The target is a DUF3846 domain-containing protein.

Target sequence: MRSLSKQPGEGWKVTEIQNELEPLQRAVGGHLESVSLWADACVLCNEEGRIKGMPYNTTICGVSFVGPILIVGTAGEDFSDLTEQQEHALRAMGVVV

Starting minibinder sequence: GNRIVERLELIGSYIDDDGIERIVTVLVYLDENDNILRHSVLVRRKGKAIETRVPVESLILNGKDTVDVRIKGYNVTAVLQEIRRF

Folding the sequences together gives this model.
Amino acid sequence: MRSLSKQPGEGWKVTEIQNELEPLQRAVGGHLESVSLWADACVLCNEEGRIKGMPYNTTICGVSFVGPILIVGTAGEDFSDLTEQQEHALRAMGVVV
Amino acid sequence: GNRIVERLELIGSYIDDDGIERIVTVLVYLDENDNILRHSVLVRRKGKAIETRVPVESLILNGKDTVDVRIKGYNVTAVLQEIRRF
């Protein structure tokens, strides 16, 4: 599954990750929290990131995130690839710099 | 105190009205006196990764072994899988 990944203090990068619970949980360092960007994309972060004192990462559309994050696509009850068109839109809007 | 020192992870399931098995993850956050300071209930379709936080209608923790939750009108008993300390 194609995604955008960002670590605190680092830039965004395109990554490939399995669309399965355990790999996604490892990528964010714990249980997933999903924050909708719009109807077909979301930010994945650690549900416990603030309790664990994870470092500030970035602010997206007025929402502050801590710890490792991913941006992925969504379709119904499933995650989906973040398309090149969605990535381009995120970069053009200044969400992904 | 008011500080979270422990998290319980409990897992259960239910079959919804469409016959779909839903996996329920209950996270219960305790202080040093075992008072519940926070909880979250996450629901996913079995075999899918996307989880949705759902409103909790009721929650009763039974020691640290099970939790009874009511969500979306379903009664679910979740069983302890993990204890983490902070």

All structures and binding outcomes described here are computed predictions, not measurements.

Predicted binding strength for the p.Arg22His/p.Ile50Met variant is higher than for the starting design. On binder strand 2, Arg22 forms a salt bridge with target Glu77, whereas His22 has no lasting contact. In the binder loop, Met50 lies against target Glu77, Asp78 and Phe79, as Ile50 does. The flexible, unbranched methionine may fit this patch better, but this comparison cannot separate the two mutations. Both carry forward into the running best.

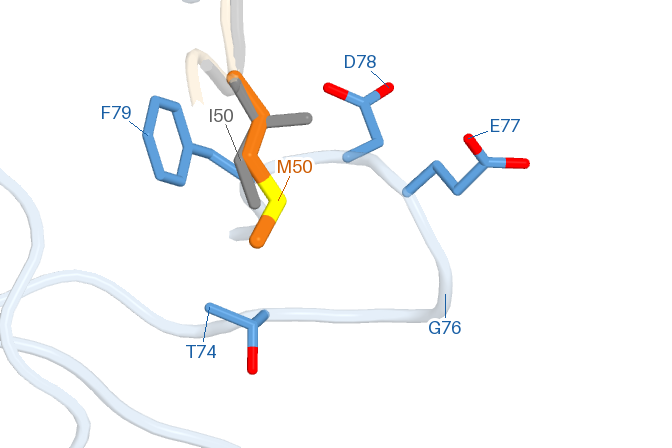
Binder mutation p.Ile50Met, with the old side chain in gray, the new one in orange, and target residues including Glu77, Asp78 and Phe79 in blue. Here and below, any dashes link polar atoms that lie close in one sampled model; some don't hold up in repeat predictions, and the text doesn't count them.

Consider p.Glu51Tyr, which is predicted to worsen binding. Binder loop residue Glu51 rests against Leu21 in a target helix, and tyrosine keeps that contact while also reaching target Leu32. The added hydrophobic contact does not pay off, perhaps because the ring is too bulky here or because the negative charge is useful. Glu51 stays.

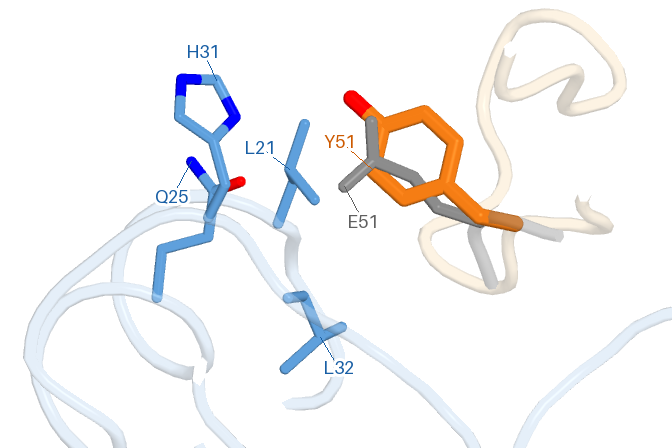
Binder mutation p.Glu51Tyr with target Leu21, Gln25, His31 and Leu32.

Change: p.Met50Arg. Predicted effect on the binder's hold on the target: tighter. Arginine keeps methionine's contacts with target Glu77, Asp78 and Phe79, extends to Thr74 and donates a hydrogen bond to the Gly76 backbone. Elsewhere, binder Ile4 gains contact with target Ile51. The longer reach plausibly helps, and a positive tip suits the acidic surroundings. This variant becomes the running best.

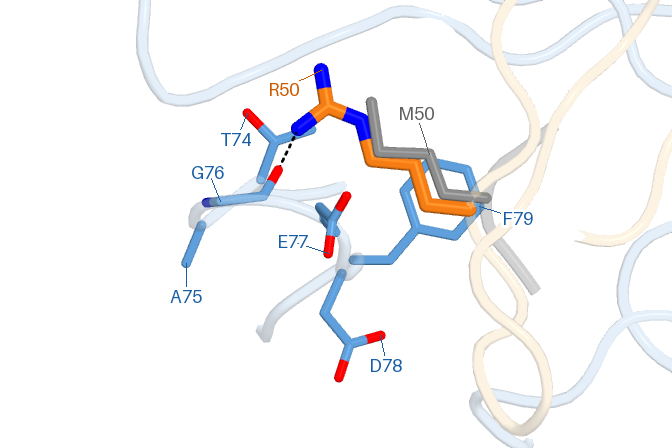
Binder mutation p.Met50Arg with the target stretch from Thr74 to Phe79.

The p.Ala49Leu form of the binder is predicted to grip the target far less tightly. In the running best, the methyl group of binder loop residue Ala49 sits against target Glu20 and Phe79. With leucine, the binder cannot be placed reliably, so there are no new contacts to read. A likely explanation is that the space fits little more than a methyl. Ala49 is retained.

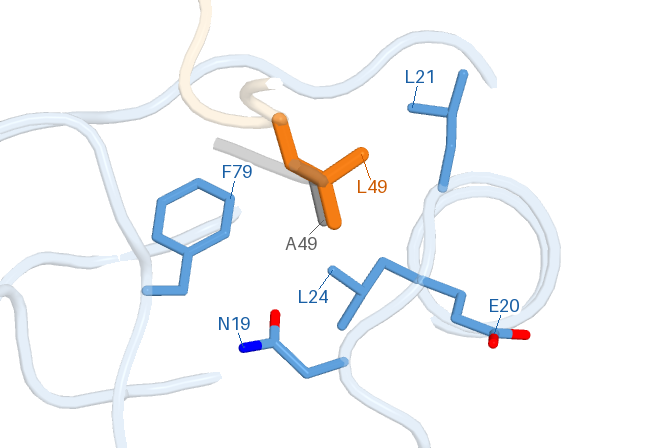
Binder mutation p.Ala49Leu with target residues including Glu20, Leu21 and Phe79.

Computed binding strength for the p.Tyr29Gln/p.Ala49Trp variant is far lower than for the running best. Tyr29, on binder strand 2, hydrogen-bonds to target Glu48 and lays its ring against Glu48 and Ile51. The variant removes that ring, puts a very large side chain where alanine meets target Glu20 and Phe79, and yields no trustworthy bound arrangement. Crowding at binder position 49 would agree with the leucine result, but either mutation could contribute. Neither is kept.

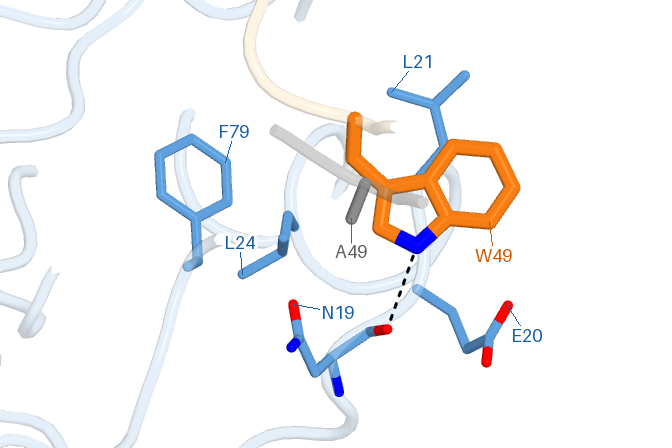
Binder mutation p.Ala49Trp with target residues including Glu20, Leu24 and Phe79.

Consider p.Glu9Thr/p.Arg50Ile, which is expected to worsen binding greatly. Glu9, on binder strand 1, touches and hydrogen-bonds to target His31, while binder Arg50 spans the target patch from Thr74 to Phe79. Both replacements are shorter and branch close to the backbone, so they may fall short of these partners. The modelled complex is too uncertain to show this, and the pair alone does not reveal each mutation's share. Both are dropped.

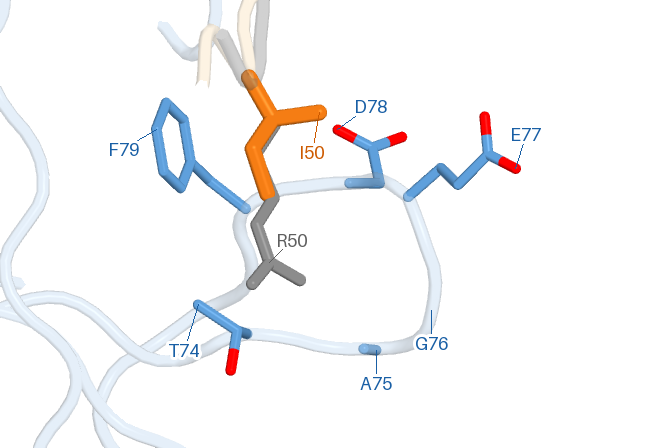
Binder mutation p.Arg50Ile with target residues Thr74 through Phe79.

Change: p.Glu51Phe. Modelled effect on the binder's hold: looser. Where glutamate touches target Leu21, phenylalanine lies against target Leu32, Glu33 and Ser34. Both aromatic replacements at binder position 51 therefore find new contacts and still rank lower, which suggests that a ring is a poor trade for the flexible, acidic side chain. The running best is unchanged.

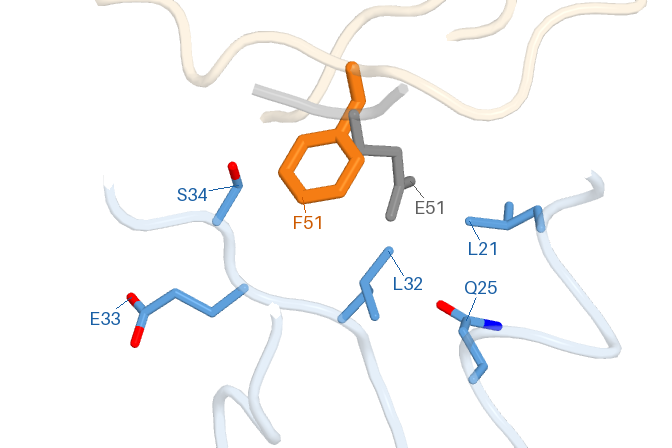
Binder mutation p.Glu51Phe with target residues including Leu21, Leu32, Glu33 and Ser34.

The p.Arg38Tyr form of the binder grips the target far less tightly in the prediction. In the running best, Arg38 on binder strand 3 only grazes target Glu47 and Ile51. Tyrosine makes no persistent contact, and binder Ile4 loses its contact with target Ile51. These small changes do not explain so large a drop, although the loss of a positive charge near target Glu47 may play a part. Arg38 stays.

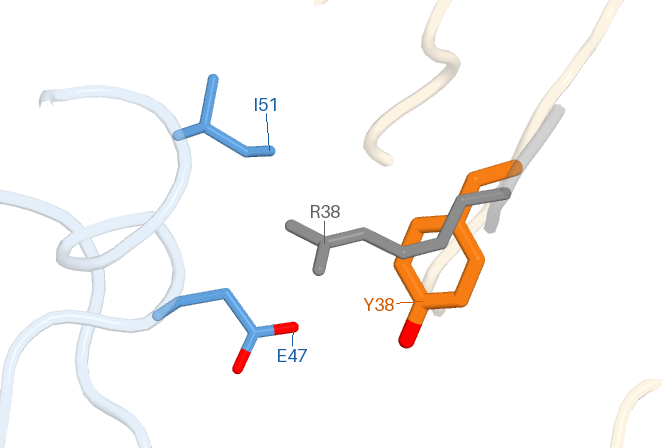
Binder mutation p.Arg38Tyr with target Glu47 and Ile51.

Predicted binding strength for the p.Ala49Pro variant is lower than for the running best. Proline keeps alanine's contacts with target Glu20 and Phe79 and adds Asn19 and Leu21. The penalty is milder than with leucine, as might be expected for a more compact residue in a tight space. Its ring may still crowd the site or constrain the binder loop unfavorably, and alanine is kept.

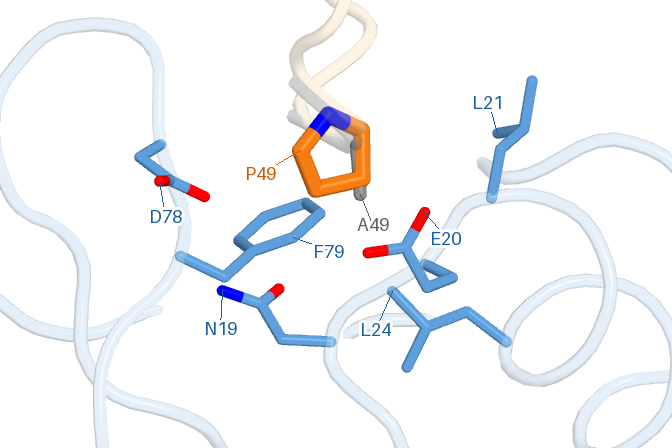
Binder mutation p.Ala49Pro with target residues including Asn19, Glu20, Leu21 and Phe79.

Consider p.Arg50Trp, which leaves predicted binding about the same. Like arginine, tryptophan covers target Thr74, Glu77, Asp78 and Phe79, but it hydrogen-bonds to Ser34 instead of the Gly76 backbone. Other contacts shift too: binder Thr25 and Leu42 meet target His31, and binder Leu27 meets target Glu48. Meanwhile, binder Ile4, Glu9 and Arg45 stop packing against target Ile51, His31 and Glu77, respectively. Since a neutral residue matches arginine, reach may matter more than charge here. The running best keeps Arg50.

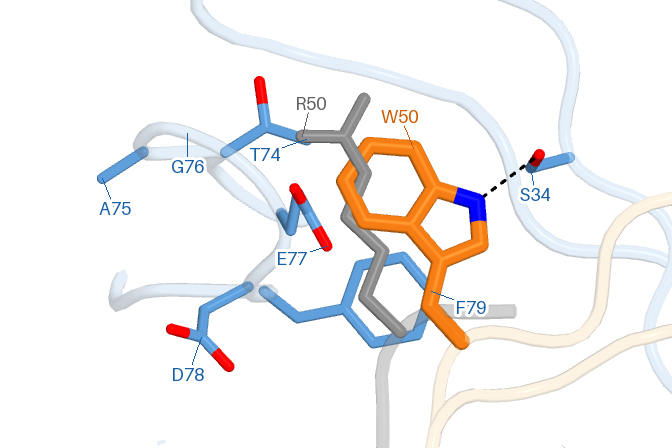
Binder mutation p.Arg50Trp with target Ser34 and Thr74 through Phe79.

Change: p.Arg50Ile, on its own. Predicted effect on the binder's hold: much looser. No dependable complex emerges once arginine's packing and its hydrogen bond to target Gly76 are removed. This mutation is thus enough to produce a loss like that of p.Glu9Thr/p.Arg50Ile, leaving the effect of p.Glu9Thr unknown. A short, beta-branched side chain seems to serve binder position 50 less well than methionine, arginine or tryptophan, and it is not adopted.

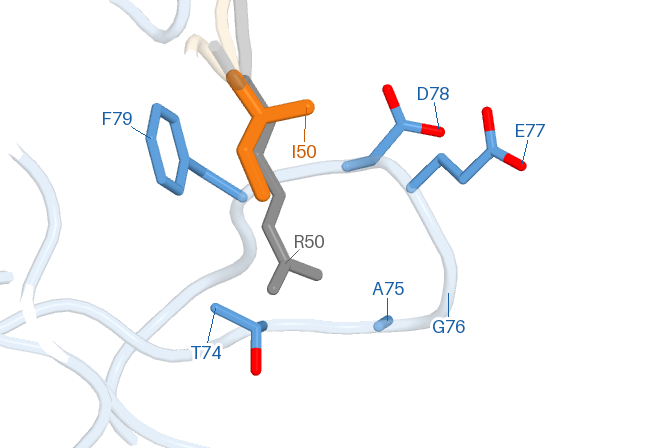
Binder mutation p.Arg50Ile with target residues including Thr74, Gly76, Glu77 and Phe79.

The p.Leu42Lys form of the binder is predicted to grip the target far more tightly. Leu42, on binder strand 3, only brushes target Leu32. Lysine hydrogen-bonds to the backbone of that strand residue and forms a salt bridge with target Glu47. The gain probably comes from an amino group that can satisfy both a backbone carbonyl and a carboxylate, which leucine cannot do. Binder Ala49 also gains contact with target Leu21, while binder Ile4 and Arg45 lose their packing against target Ile51 and Glu77, respectively. This variant becomes the running best.

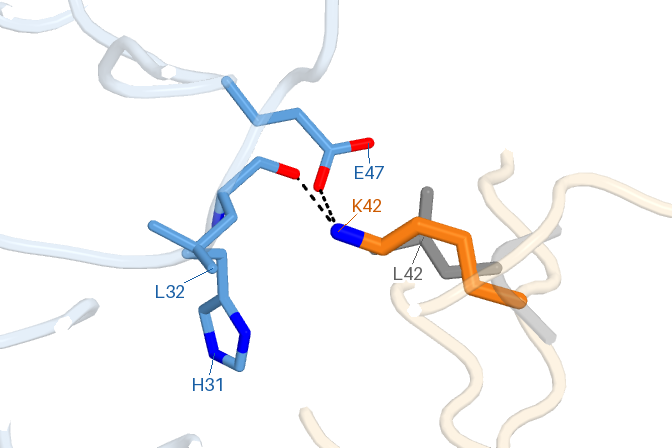
Binder mutation p.Leu42Lys with target His31, Leu32 and Glu47.

Computed binding strength for the p.Arg53Lys/p.Phe86Met variant seems level with the running best. Binder loop residue Arg53 forms salt bridges with target Glu33 and Glu47, and lysine keeps only the one to Glu47. At the binder's C-terminus, Phe86 rests on target Ile51 and Lys52, whereas methionine just skims Glu48 and Ile51. The lost contacts appear dispensable, at least in this combination. Neither mutation carries forward.

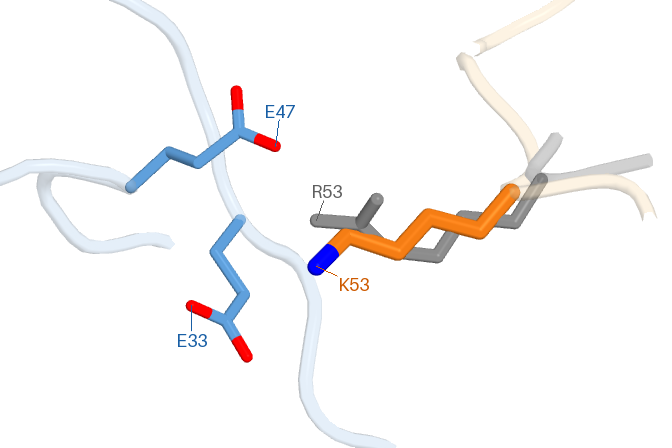
Binder mutation p.Arg53Lys with target Glu33 and Glu47.

Consider p.Lys48Ala/p.Asn75Ser, which has little effect on predicted binding. Binder loop residue Lys48 lies along target Asp78 and forms a salt bridge with it, while alanine hardly reaches it. Position 75, on binder strand 6, has no stable target contact with either side chain. Binder Ala49 loses contact with target Leu21, and binder Arg45 picks up a salt bridge to target Asp78, which may compensate for the missing lysine. The running best stands.

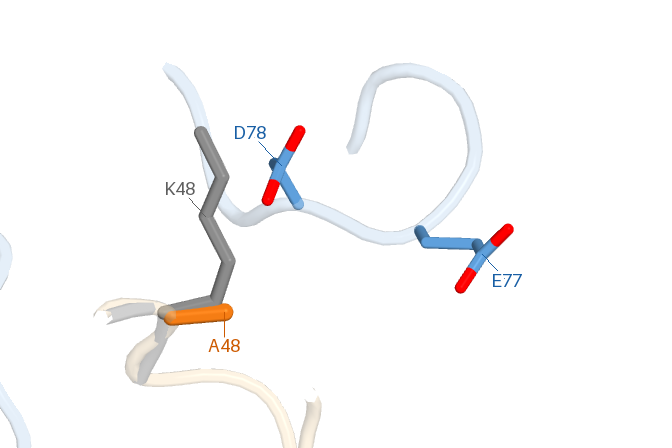
Binder mutation p.Lys48Ala with target Glu77 and Asp78.

Change: p.Thr52Glu. Expected effect on the binder's hold: neither tighter nor looser. Neither threonine nor glutamate engages the target consistently at this binder loop position, even though the residues on both sides do. That probably explains why the added charge is tolerated. Thr52 remains.

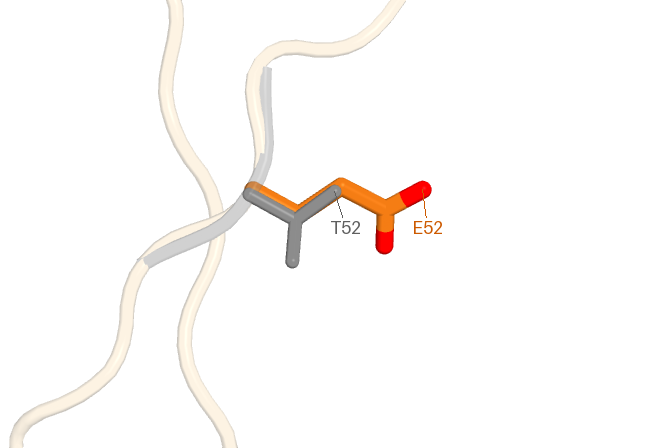
Binder mutation p.Thr52Glu, with no target residue near enough to be drawn.

The p.Tyr29Leu/p.Arg45Lys form of the binder is modelled as gripping the target less tightly. Leucine lacks tyrosine's hydrogen bond to target Glu48 and makes only glancing contact with Glu48 and Ile51. On binder strand 3, Lys45 preserves arginine's salt bridge to target Glu77 and also packs against it. Binder Arg7 now sits near the similarly charged target Lys52. The contacts point to the loss of tyrosine as the likelier cause, though no variant isolates it. Neither mutation is kept.

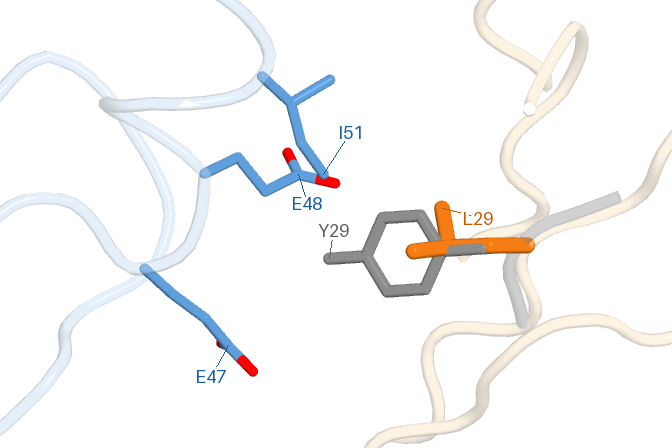
Binder mutation p.Tyr29Leu with target Glu47, Glu48 and Ile51.

Predicted binding strength for the p.Arg45Asn/p.Arg84Lys variant is about level with the running best. Asparagine gives up the salt bridge from binder position 45 to target Glu77 and scarcely reaches that residue. On binder strand 6, Lys84 still touches target Lys52, but without the close approach of positive charges seen with Arg84. A lost attraction and a relieved repulsion may cancel, or both may be minor. The pair is not carried forward.

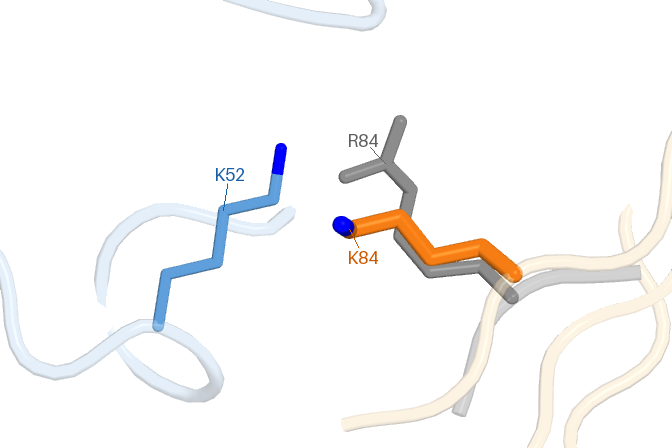
Binder mutation p.Arg84Lys with target Lys52.

The best design overall carries p.Arg22His/p.Leu42Lys/p.Ile50Arg relative to the starting design. Its predicted binding is far better, and its interface is modelled with confidence.

Final minibinder sequence: GNRIVERLELIGSYIDDDGIEHIVTVLVYLDENDNILRHSVKVRRKGKARETRVPVESLILNGKDTVDVRIKGYNVTAVLQEIRRF

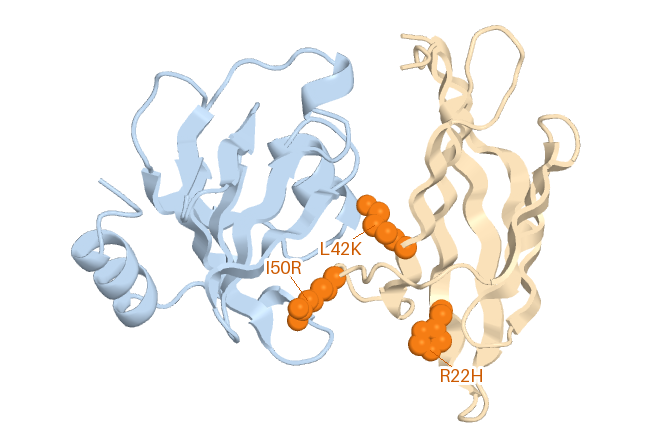
The whole final complex, with the target in pale blue, the binder in pale orange, and the side chains that differ from the start as orange spheres.

The predictions favor a binder that meets this largely acidic surface with long side chains able to reach its carboxylates and exposed backbone. The clearest case is lysine at binder position 42, linking the target Leu32 backbone and Glu47. Binder position 50 does best with arginine or tryptophan, which cover target Glu77 to Phe79 and extend to Thr74. Beside it, the predictions prefer a small alanine at 49 and glutamate over an aromatic ring at 51. They also favor keeping binder Arg38 and, on the evidence of paired mutations only, Tyr29 against target Glu48 and Ile51.

Around these positions, the modelled interface pairs binder Arg7 with target Glu48, binder Glu9 and Leu27 with target His31, binder Ser40 with target Glu47, and binder Arg44 with target Leu21, though none of these is tested alone. Binder positions 45, 48, 52, 53, 75, 84 and 86 each accept a substitution with little predicted change, mostly in pairs. The choices that the predictions disfavor are leucine at 42, bulk or proline at 49, isoleucine at 50, tyrosine at 38, and tyrosine or phenylalanine at 51, even where the replacement touches more of the target.